Interviewer: The starting design is a 93-residue minibinder with this sequence: MSEEERRLVKIYVNQIDRMAKILKKLIKLFEFIPEEKYEFFKRLDEEARKIIDKYKELKKKGKKISLEEAEELLKEMQEYFEKLEEYLKKLRR

Its target is a response regulatory domain-containing protein from Azorhizobium, possibly just one domain of it: MASAAYRPDLSDASPTVLVAEDDAFLRLMIADALRDAGITVIEAATADEAFTALAAGLVVHAVFTDVRMPGSMDGVELRRRLGAHWPDLPVVVTSGDLDPTVAAQLPDFVAKPYDLETVVVLILDRLRG

The two are predicted to dock like this:
């Protein structure tokens, strides 16, 4: 509706982040925090849902995923598949119980419980980079 | 209070602050429900308002907030949203 004169920032689309988290309460909190930061958030309750959407052509600029979720794959496997298909897509993994040796090998890992703003800052940094 | 407990309290209060913001938005939405339909949502509105009252009391304590107090309020908020989700599922069915 508004012309370019009324909305001078229409030339840039908001970045999109896919959040894969089966805990609906935590998913609501982090999605709201990311949206307040100007990020478009697509939510998935499982890694299978997340991968299916990306395979169907959903374009995202970063992924934030839990490890343990219902379905056929966990978040570590999701990261591996995303890396094979989209090697430049940042994937941040979060968990409360991931083996420290596995966690140490992830480029971007956030231990639970986490401060919401810390995650927002990390995601914003990865979107710029 | 231990250093680890202080760290956890900070994290949980950050999450509580976020949930309180979301609850305040929900309470505002209840104000737009027509009076003839409001009775249907009245309990959800009253419970959200009670949780916000508890949140305000918690925030008055500032640095004196205990881990137990933060955990209890966050759990109550989680239970509220679980009830809300169940209620919304029944409306869609």
């Amino acid at each position: 509706m508004a012309s370019a004169a009324y909305r001078p920032d229409l030339s840039d689309a908001s970045p999109t982040v896919l959040v894969a988290e089966d805990d609906a309460f935590l998913r609501l909190m982090i999605a709201d925090a990311l949206r307040d930061a100007g990020i478009t958030v697509i939510e998935a309750a499982t890694a299978d849902e997340a991968f299916t959407a990306l395979a169907a052509g959903l374009v995202v600029h970063a992924v934030f995923t839990d490890v343990r979720m219902p379905g056929s794959m966990d978040g570590v496997e999701l990261r591996r598949r995303l890396g094979a298909h989209w090697p430049d897509l940042p994937v941040v993994v979060t968990s409360g119980d991931l083996d420290p040796t596995v966690a140490a090998q992830l480029p971007d890992f956030v231990a639970k419980p986490y401060d919401l703003e810390t995650v927002v800052v990390l995601i914003l940094d990865r979107l710029r980079g | 209070m231990s250093e680890e407990e202080r760290r956890l309290v900070k994290i949980y209060v950050n999450q509580i602050d976020r949930m309180a913001k979301i609850l305040k938005k929900l309470i505002k939405l209840f104000e737009f429900i027509p009076e003839e339909k409001y009775e249907f949502f009245k309990r959800l509105d009253e419970e959200a308002r009670k949780i916000i009252d508890k949140y305000k009391e918690l925030k008055k304590k500032g640095k004196k907030i205990s881990l137990e107090e933060a955990e209890e309020l966050l759990k109550e908020m989680q239970e509220y949203f679980e009830k809300l989700e169940e209620y919304l599922k029944k409306l869609r069915r």

How does the binder sit?

Designer: Its first helix lies across the target. Binder Leu8, Ile11 and Tyr12 gather around the target's loop residue Pro113, while binder Asn14 and Gln15 hydrogen-bond to the nearby target backbone. Further along, binder Arg18, Lys21 and Lys25 face an acidic patch formed by target Asp32, Asp36 and Glu117. The binder's third helix covers target Phe25. All structures and outcomes here are computed predictions, with nothing measured in a lab.

Interviewer: What's the verdict on the first step, the binder substitutions Leu8→Lys, Arg18→Tyr and Glu39→Lys?

Designer: Unfavorable: much weaker predicted binding. The variant cannot be placed reliably, so its contacts are unknown. Tyrosine lacks the charge that pairs Arg18 with the acidic patch, a plausible cause, though the substitutions' effects can't be separated.

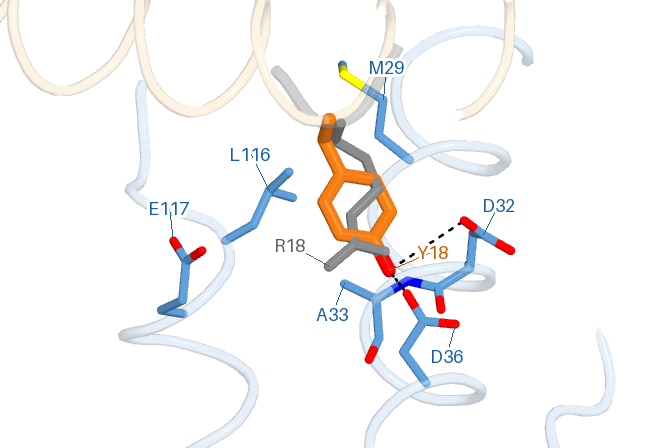
Arg18→Tyr, with the old side chain gray, the new one orange, and target residues including Asp32, Asp36 and Glu117 blue. Only one of the repeated predictions is pictured each time, with dashes for its possible hydrogen bonds; only those that persist from model to model count as bonds in the text.

Interviewer: Does Ile22→Leu make it bind better?

Designer: No, it is predicted to bind worse. Either side chain rests against target Leu28 and Asp32. Elsewhere, binder Lys21 gains a salt bridge to target Asp32, but binder Asn14 loses its hydrogen bond to the target's Leu116 backbone. The different branching may shift how the helix sits.

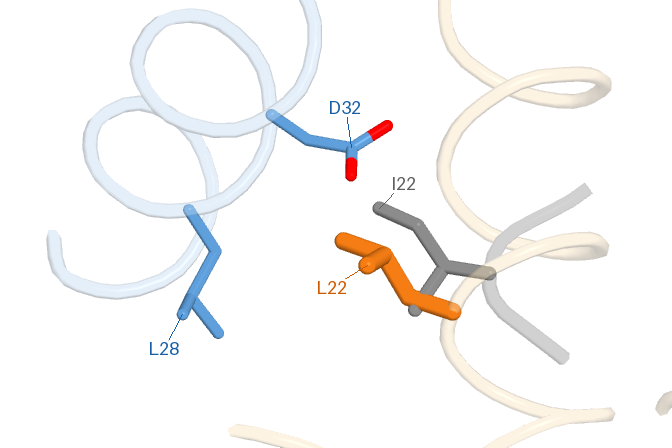
Ile22→Leu beside target Leu28 and Asp32.

Interviewer: Do Arg18→Phe, Lys25→Thr and Met77→Gln make the binder stickier?

Designer: No, far less sticky in the prediction, with no dependable placement. Arg18 and Lys25 both pair with target Asp32, and their replacements are uncharged. Glutamine also puts a polar group where methionine meets target Phe25. Any of these could contribute.

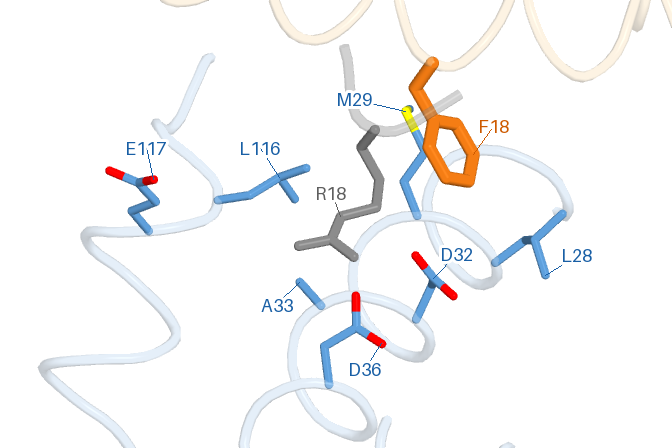
Arg18→Phe with target Met29, Asp32, Asp36 and Glu117.

Interviewer: Would you expect Leu8→Val to loosen the hold?

Designer: Yes, the modelled hold loosens. Leucine reaches target Pro113, whereas the shorter valine makes no consistent target contact. That suggests this position needs reach as well as hydrophobicity.

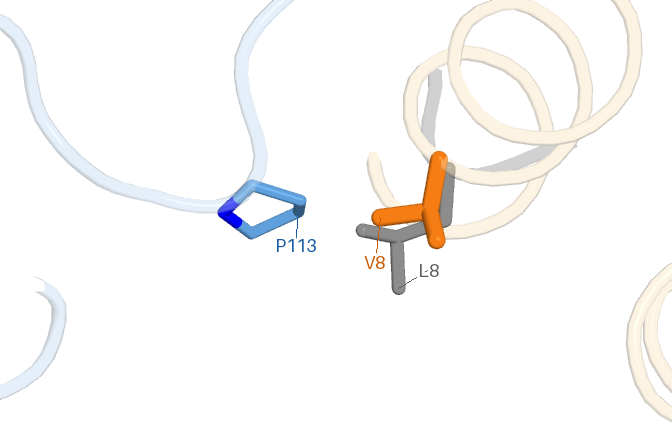
Leu8→Val near target Pro113.

Interviewer: Is binding lower or higher after Asn14→Trp, Gln15→Asp and Met19→Tyr?

Designer: Much lower, by prediction, and the bound arrangement is uncertain. Aspartate brings a charge where Gln15 lies against the target's hydrophobic Met29 and Leu116. The new rings might also crowd the interface, where Asn14 bonds to target backbone and Met19 fits against target Phe25 and Met29.

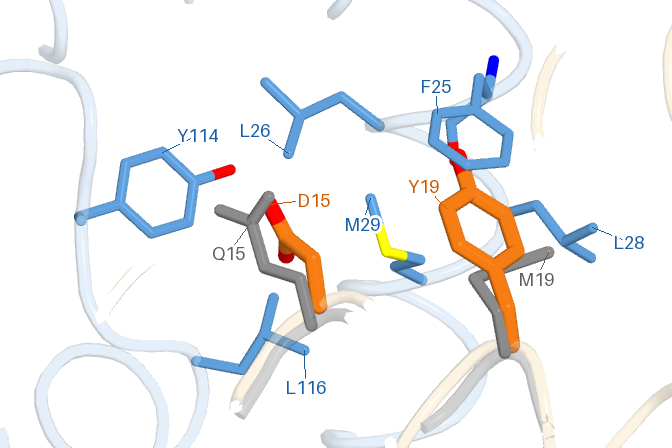
Gln15→Asp and Met19→Tyr, overlaid on the earlier design's pose, with target Phe25, Met29 and Leu116.

Interviewer: Summarise the binding consequence of Ile11→Val, Tyr12→Gly and Arg18→His.

Designer: Greatly reduced predicted binding, without a trustworthy pose. Valine and glycine offer less surface to target Pro113, and glycine tends to destabilize helices. Histidine, shorter than arginine and mostly neutral, probably serves the acidic patch poorly.

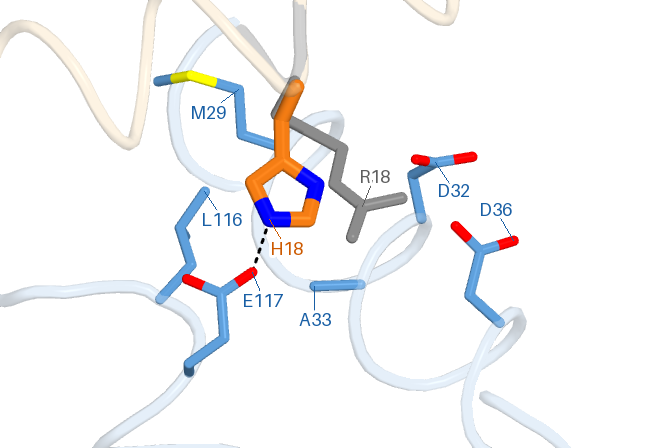
Arg18→His with target Asp32, Asp36 and Glu117.

Interviewer: What's the verdict on Ile11→Asn, Leu74→Met and Gln78→Trp?

Designer: Unfavorable: binding is computed to be far weaker, and no clear placement emerges. Polar asparagine may be a poor replacement for Ile11 against target Pro113 and Tyr114. The other substitutions reshape the surface that meets target Phe25, so the cause stays open.

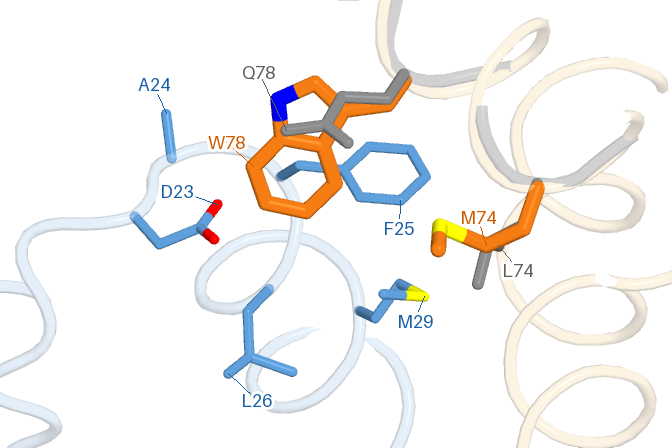
Gln78→Trp and Leu74→Met, overlaid on the earlier design's pose, with target Asp23 and Phe25.

Interviewer: Does Lys64→His improve binding?

Designer: No, predicted binding stays about the same. This position is in a binder loop, and neither side chain keeps contact with the target. The substitution isn't kept, so the starting design remains the current lead.

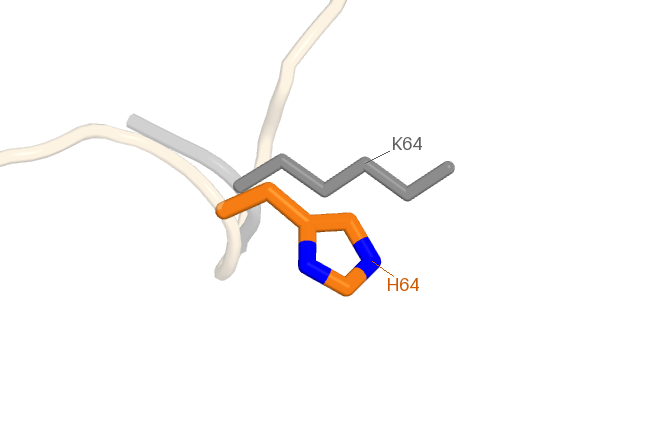
Lys64→His, with no target residue close enough to draw.

Interviewer: Is the binder stickier with Arg18→Met, Ile22→Val and Lys25→Arg?

Designer: No, it is expected to be far less sticky, and its position on the target is unresolved. Position 25 stays positive, but position 18 loses its charge, and valine offers target Leu28 less surface. Arginine at 25 apparently cannot make up for the other changes.

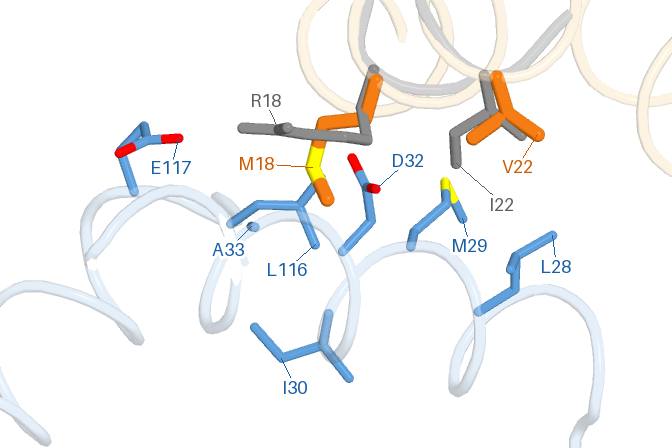
Arg18→Met and Ile22→Val, overlaid on the earlier design's pose, with target Leu28, Asp32 and Glu117.

Interviewer: Would Arg18→Phe, Ile22→Leu and Met77→Thr loosen the hold?

Designer: Yes, the predicted hold loosens sharply, leaving no reliable contacts to inspect. Phenylalanine cannot form arginine's salt bridges, Ile22→Leu is already unfavorable alone, and threonine may fall short of target Phe25, which Met77 reaches.

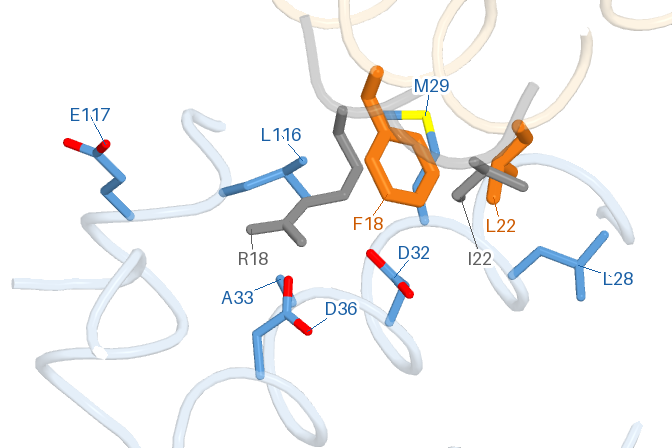
Arg18→Phe and Ile22→Leu with target Leu28, Asp32 and Asp36.

Interviewer: Is binding lower or higher after Val9→Thr, Gln15→Tyr and Ile22→Leu?

Designer: Higher, in the prediction, and all three pass into the current lead. Tyr15 keeps glutamine's hydrogen bond to the target's Tyr114 backbone and lies against target Leu26 and Leu116, where glutamine meets Met29 and Leu116. Position 9 stays off the interface, and Leu22 keeps isoleucine's partners. The gain comes despite binder Asn14 and Arg18 losing contact with target Leu116, and binder Lys25 losing its salt bridge. The ring may fill this hydrophobic spot better, but no variant tests it alone.

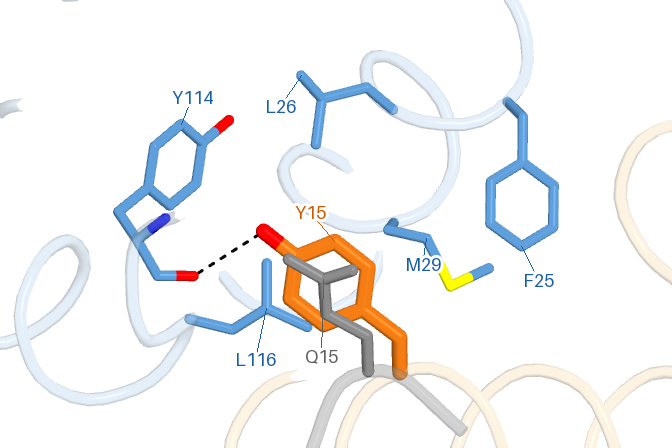
Gln15→Tyr among target Leu26, Met29, Tyr114 and Leu116.

Interviewer: Summarise what Arg18→Met does to the current lead.

Designer: Greatly reduced predicted binding. Methionine keeps arginine's packing against target Met29, Asp32 and Ala33 and adds Leu116, but the salt bridges to Asp32, Asp36 and Glu117 vanish. Binder Asn14 regains its hydrogen bond, while binder Tyr12 leaves target Pro113. This lone substitution suggests that packing cannot replace the charged group.

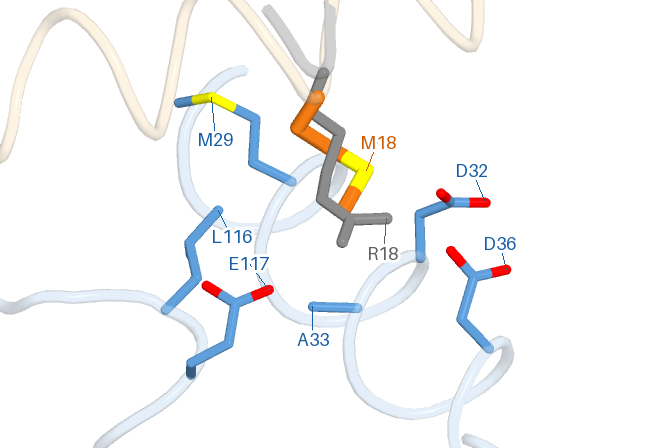
Arg18→Met with target Met29, Asp32, Asp36 and Glu117.

Interviewer: What's the verdict on Gln78→Arg?

Designer: Favorable: stronger predicted binding, so it joins the current lead. Like glutamine, arginine lies against target Phe25, and it adds a salt bridge to target Asp23. Its long chain and charged tip seem suited to an aromatic ring with an acidic neighbor.

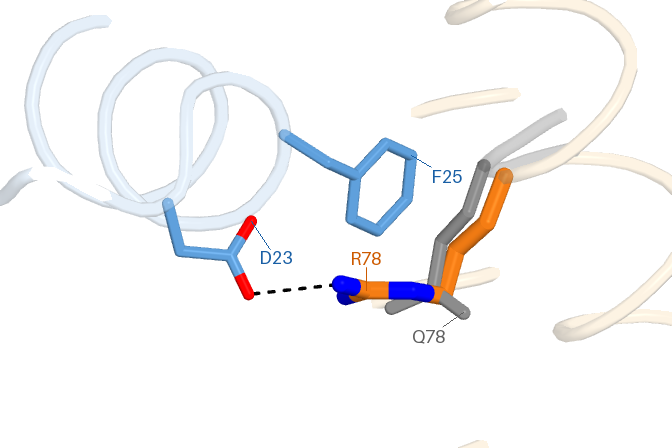
Gln78→Arg beside target Asp23 and Phe25.

Interviewer: Do Tyr15→Leu, Leu22→Asn and Phe81→Tyr make it bind better?

Designer: No, it is modelled to bind worse. In the current lead, Tyr15 touches target Leu26, Met29 and Leu116; leucine gives up Leu26 and the backbone hydrogen bond. Asn22 hydrogen-bonds to target Asp32 but loses leucine's packing there and on Leu28. Tyr81 keeps phenylalanine's contacts with target Ala24, Phe25 and Leu28. Reduced hydrophobic contact is a plausible explanation.

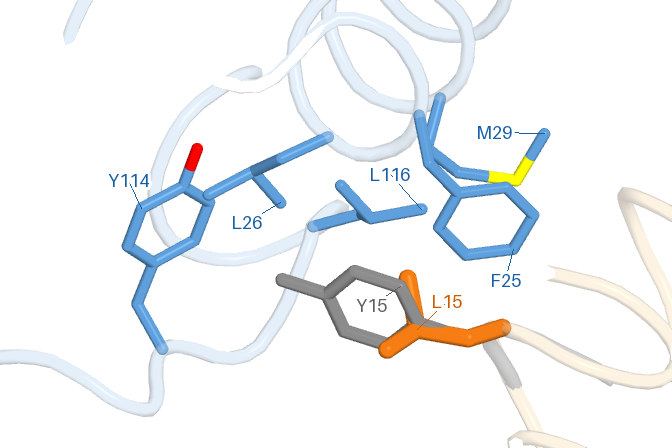
Tyr15→Leu with target Leu26, Met29, Tyr114 and Leu116.

Interviewer: Do Arg18→Tyr, Leu26→Ile and Lys42→Leu in the binder make it stickier?

Designer: No, far less sticky, by prediction. Tyr18 rests on target Asp32, Ala33 and Leu116 without arginine's salt bridges, probably the main loss. Binder positions 26 and 42 have no lasting target contact before or after, although packing shifts around target Ala24, Phe25 and Leu28.

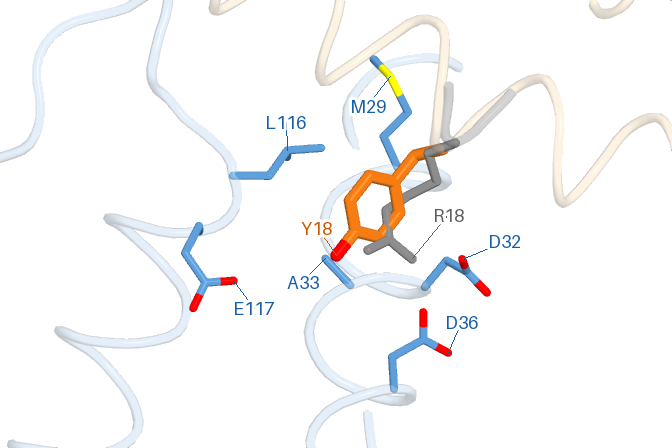
Arg18→Tyr with target Asp32, Ala33 and Leu116.

Interviewer: Would you expect Leu8→Lys, Arg18→Tyr and Glu72→Lys to loosen the hold?

Designer: Yes, the computed hold loosens greatly. Lys8 still reaches target Pro113, and position 72 stays off the interface. Tyr18 hydrogen-bonds to target Asp32, but the salt bridges are gone. Positive charge added at these other sites apparently doesn't compensate.

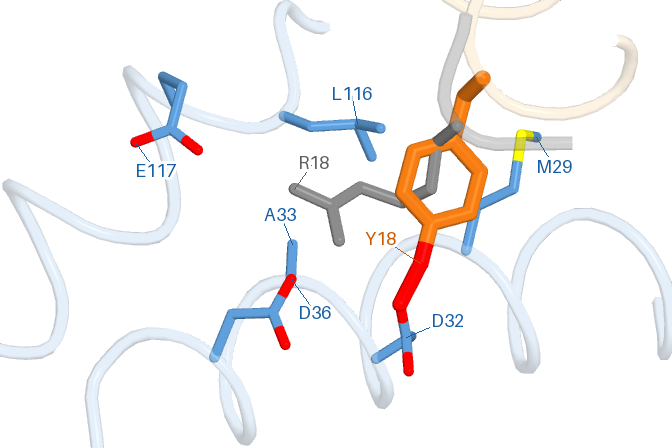
Arg18→Tyr with target Met29, Asp32 and Asp36.

Interviewer: Is binding lower or higher after Arg18→Tyr alone?

Designer: Predicted binding is far lower. Tyrosine fits against the target and hydrogen-bonds to its Glu117, and binder Asn14 gains bonds to target Leu116 and Glu117. These neutral interactions seem a poor trade for salt bridges. This substitution alone could account for the drops in the earlier steps containing it.

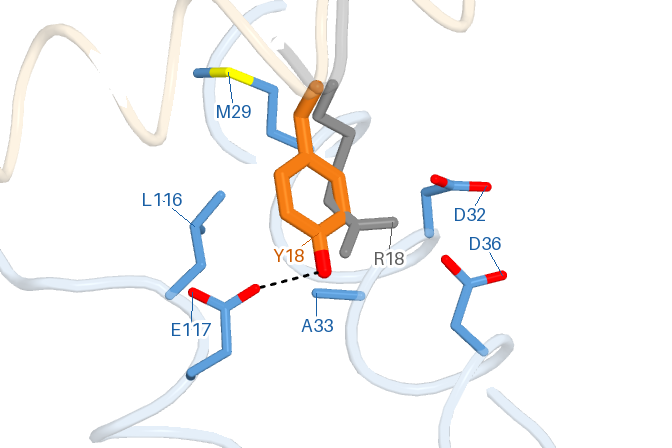
Arg18→Tyr with target Asp32, Leu116 and Glu117.

Interviewer: Summarise the consequence of Tyr15→Ile, Phe81→His and Glu85→Asp.

Designer: Essentially unaltered predicted binding, so the current lead stands. Ile15 swaps target Leu26 for Phe25, keeps Met29 and Leu116, and lacks the backbone hydrogen bond. His81 loses target Leu28, binder Met77 gains target Phe25, and position 85 only grazes target Ala24 either way. Gains and losses may cancel, which suggests Tyr15's hydrogen bond is dispensable in this setting.

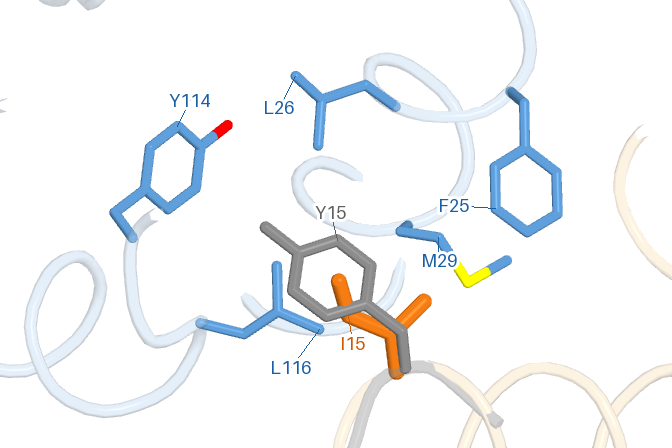
Tyr15→Ile among target Phe25, Leu26, Met29 and Leu116.

Interviewer: Which design comes out best overall?

Designer: The one carrying Val9→Thr, Gln15→Tyr, Ile22→Leu and Gln78→Arg. It is predicted to bind far better than the start, with a confidently modelled interface. Its sequence is: MSEEERRLTKIYVNYIDRMAKLLKKLIKLFEFIPEEKYEFFKRLDEEARKIIDKYKELKKKGKKISLEEAEELLKEMREYFEKLEEYLKKLRR

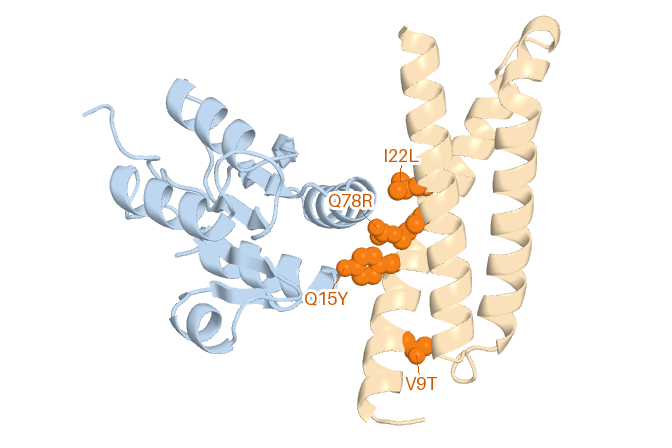
The final complex, with the target pale blue, the binder pale orange and side chains that differ from the start as orange spheres.

Interviewer: So what does this target want from a binder?

Designer: The predictions most clearly favor arginine at binder position 18, facing target Asp32, Asp36 and Glu117. They also favor arginine at 78, covering target Phe25 while pairing with Asp23. Position 15 appears to suit a largely hydrophobic side chain against target Met29 and Leu116, either tyrosine or perhaps isoleucine, though both appear only alongside other substitutions. Position 8 seems to need enough length to reach target Pro113.

The best design also keeps binder Ile11 and Tyr12 on that proline, binder Met19, Leu74 and Phe81 around target Phe25, and binder Lys21 at the acidic patch, but their individual contributions are untested. Binder position 22 offers hydrophobic contact to target Leu28, and isoleucine beats leucine in the only direct comparison.

The predictions argue against shortening Leu8 and, more tentatively, against putting small or polar residues at the hydrophobic contacts. Above all, they argue against replacing Arg18: every variant without it is predicted to bind far worse, even when it gains packing or hydrogen bonds.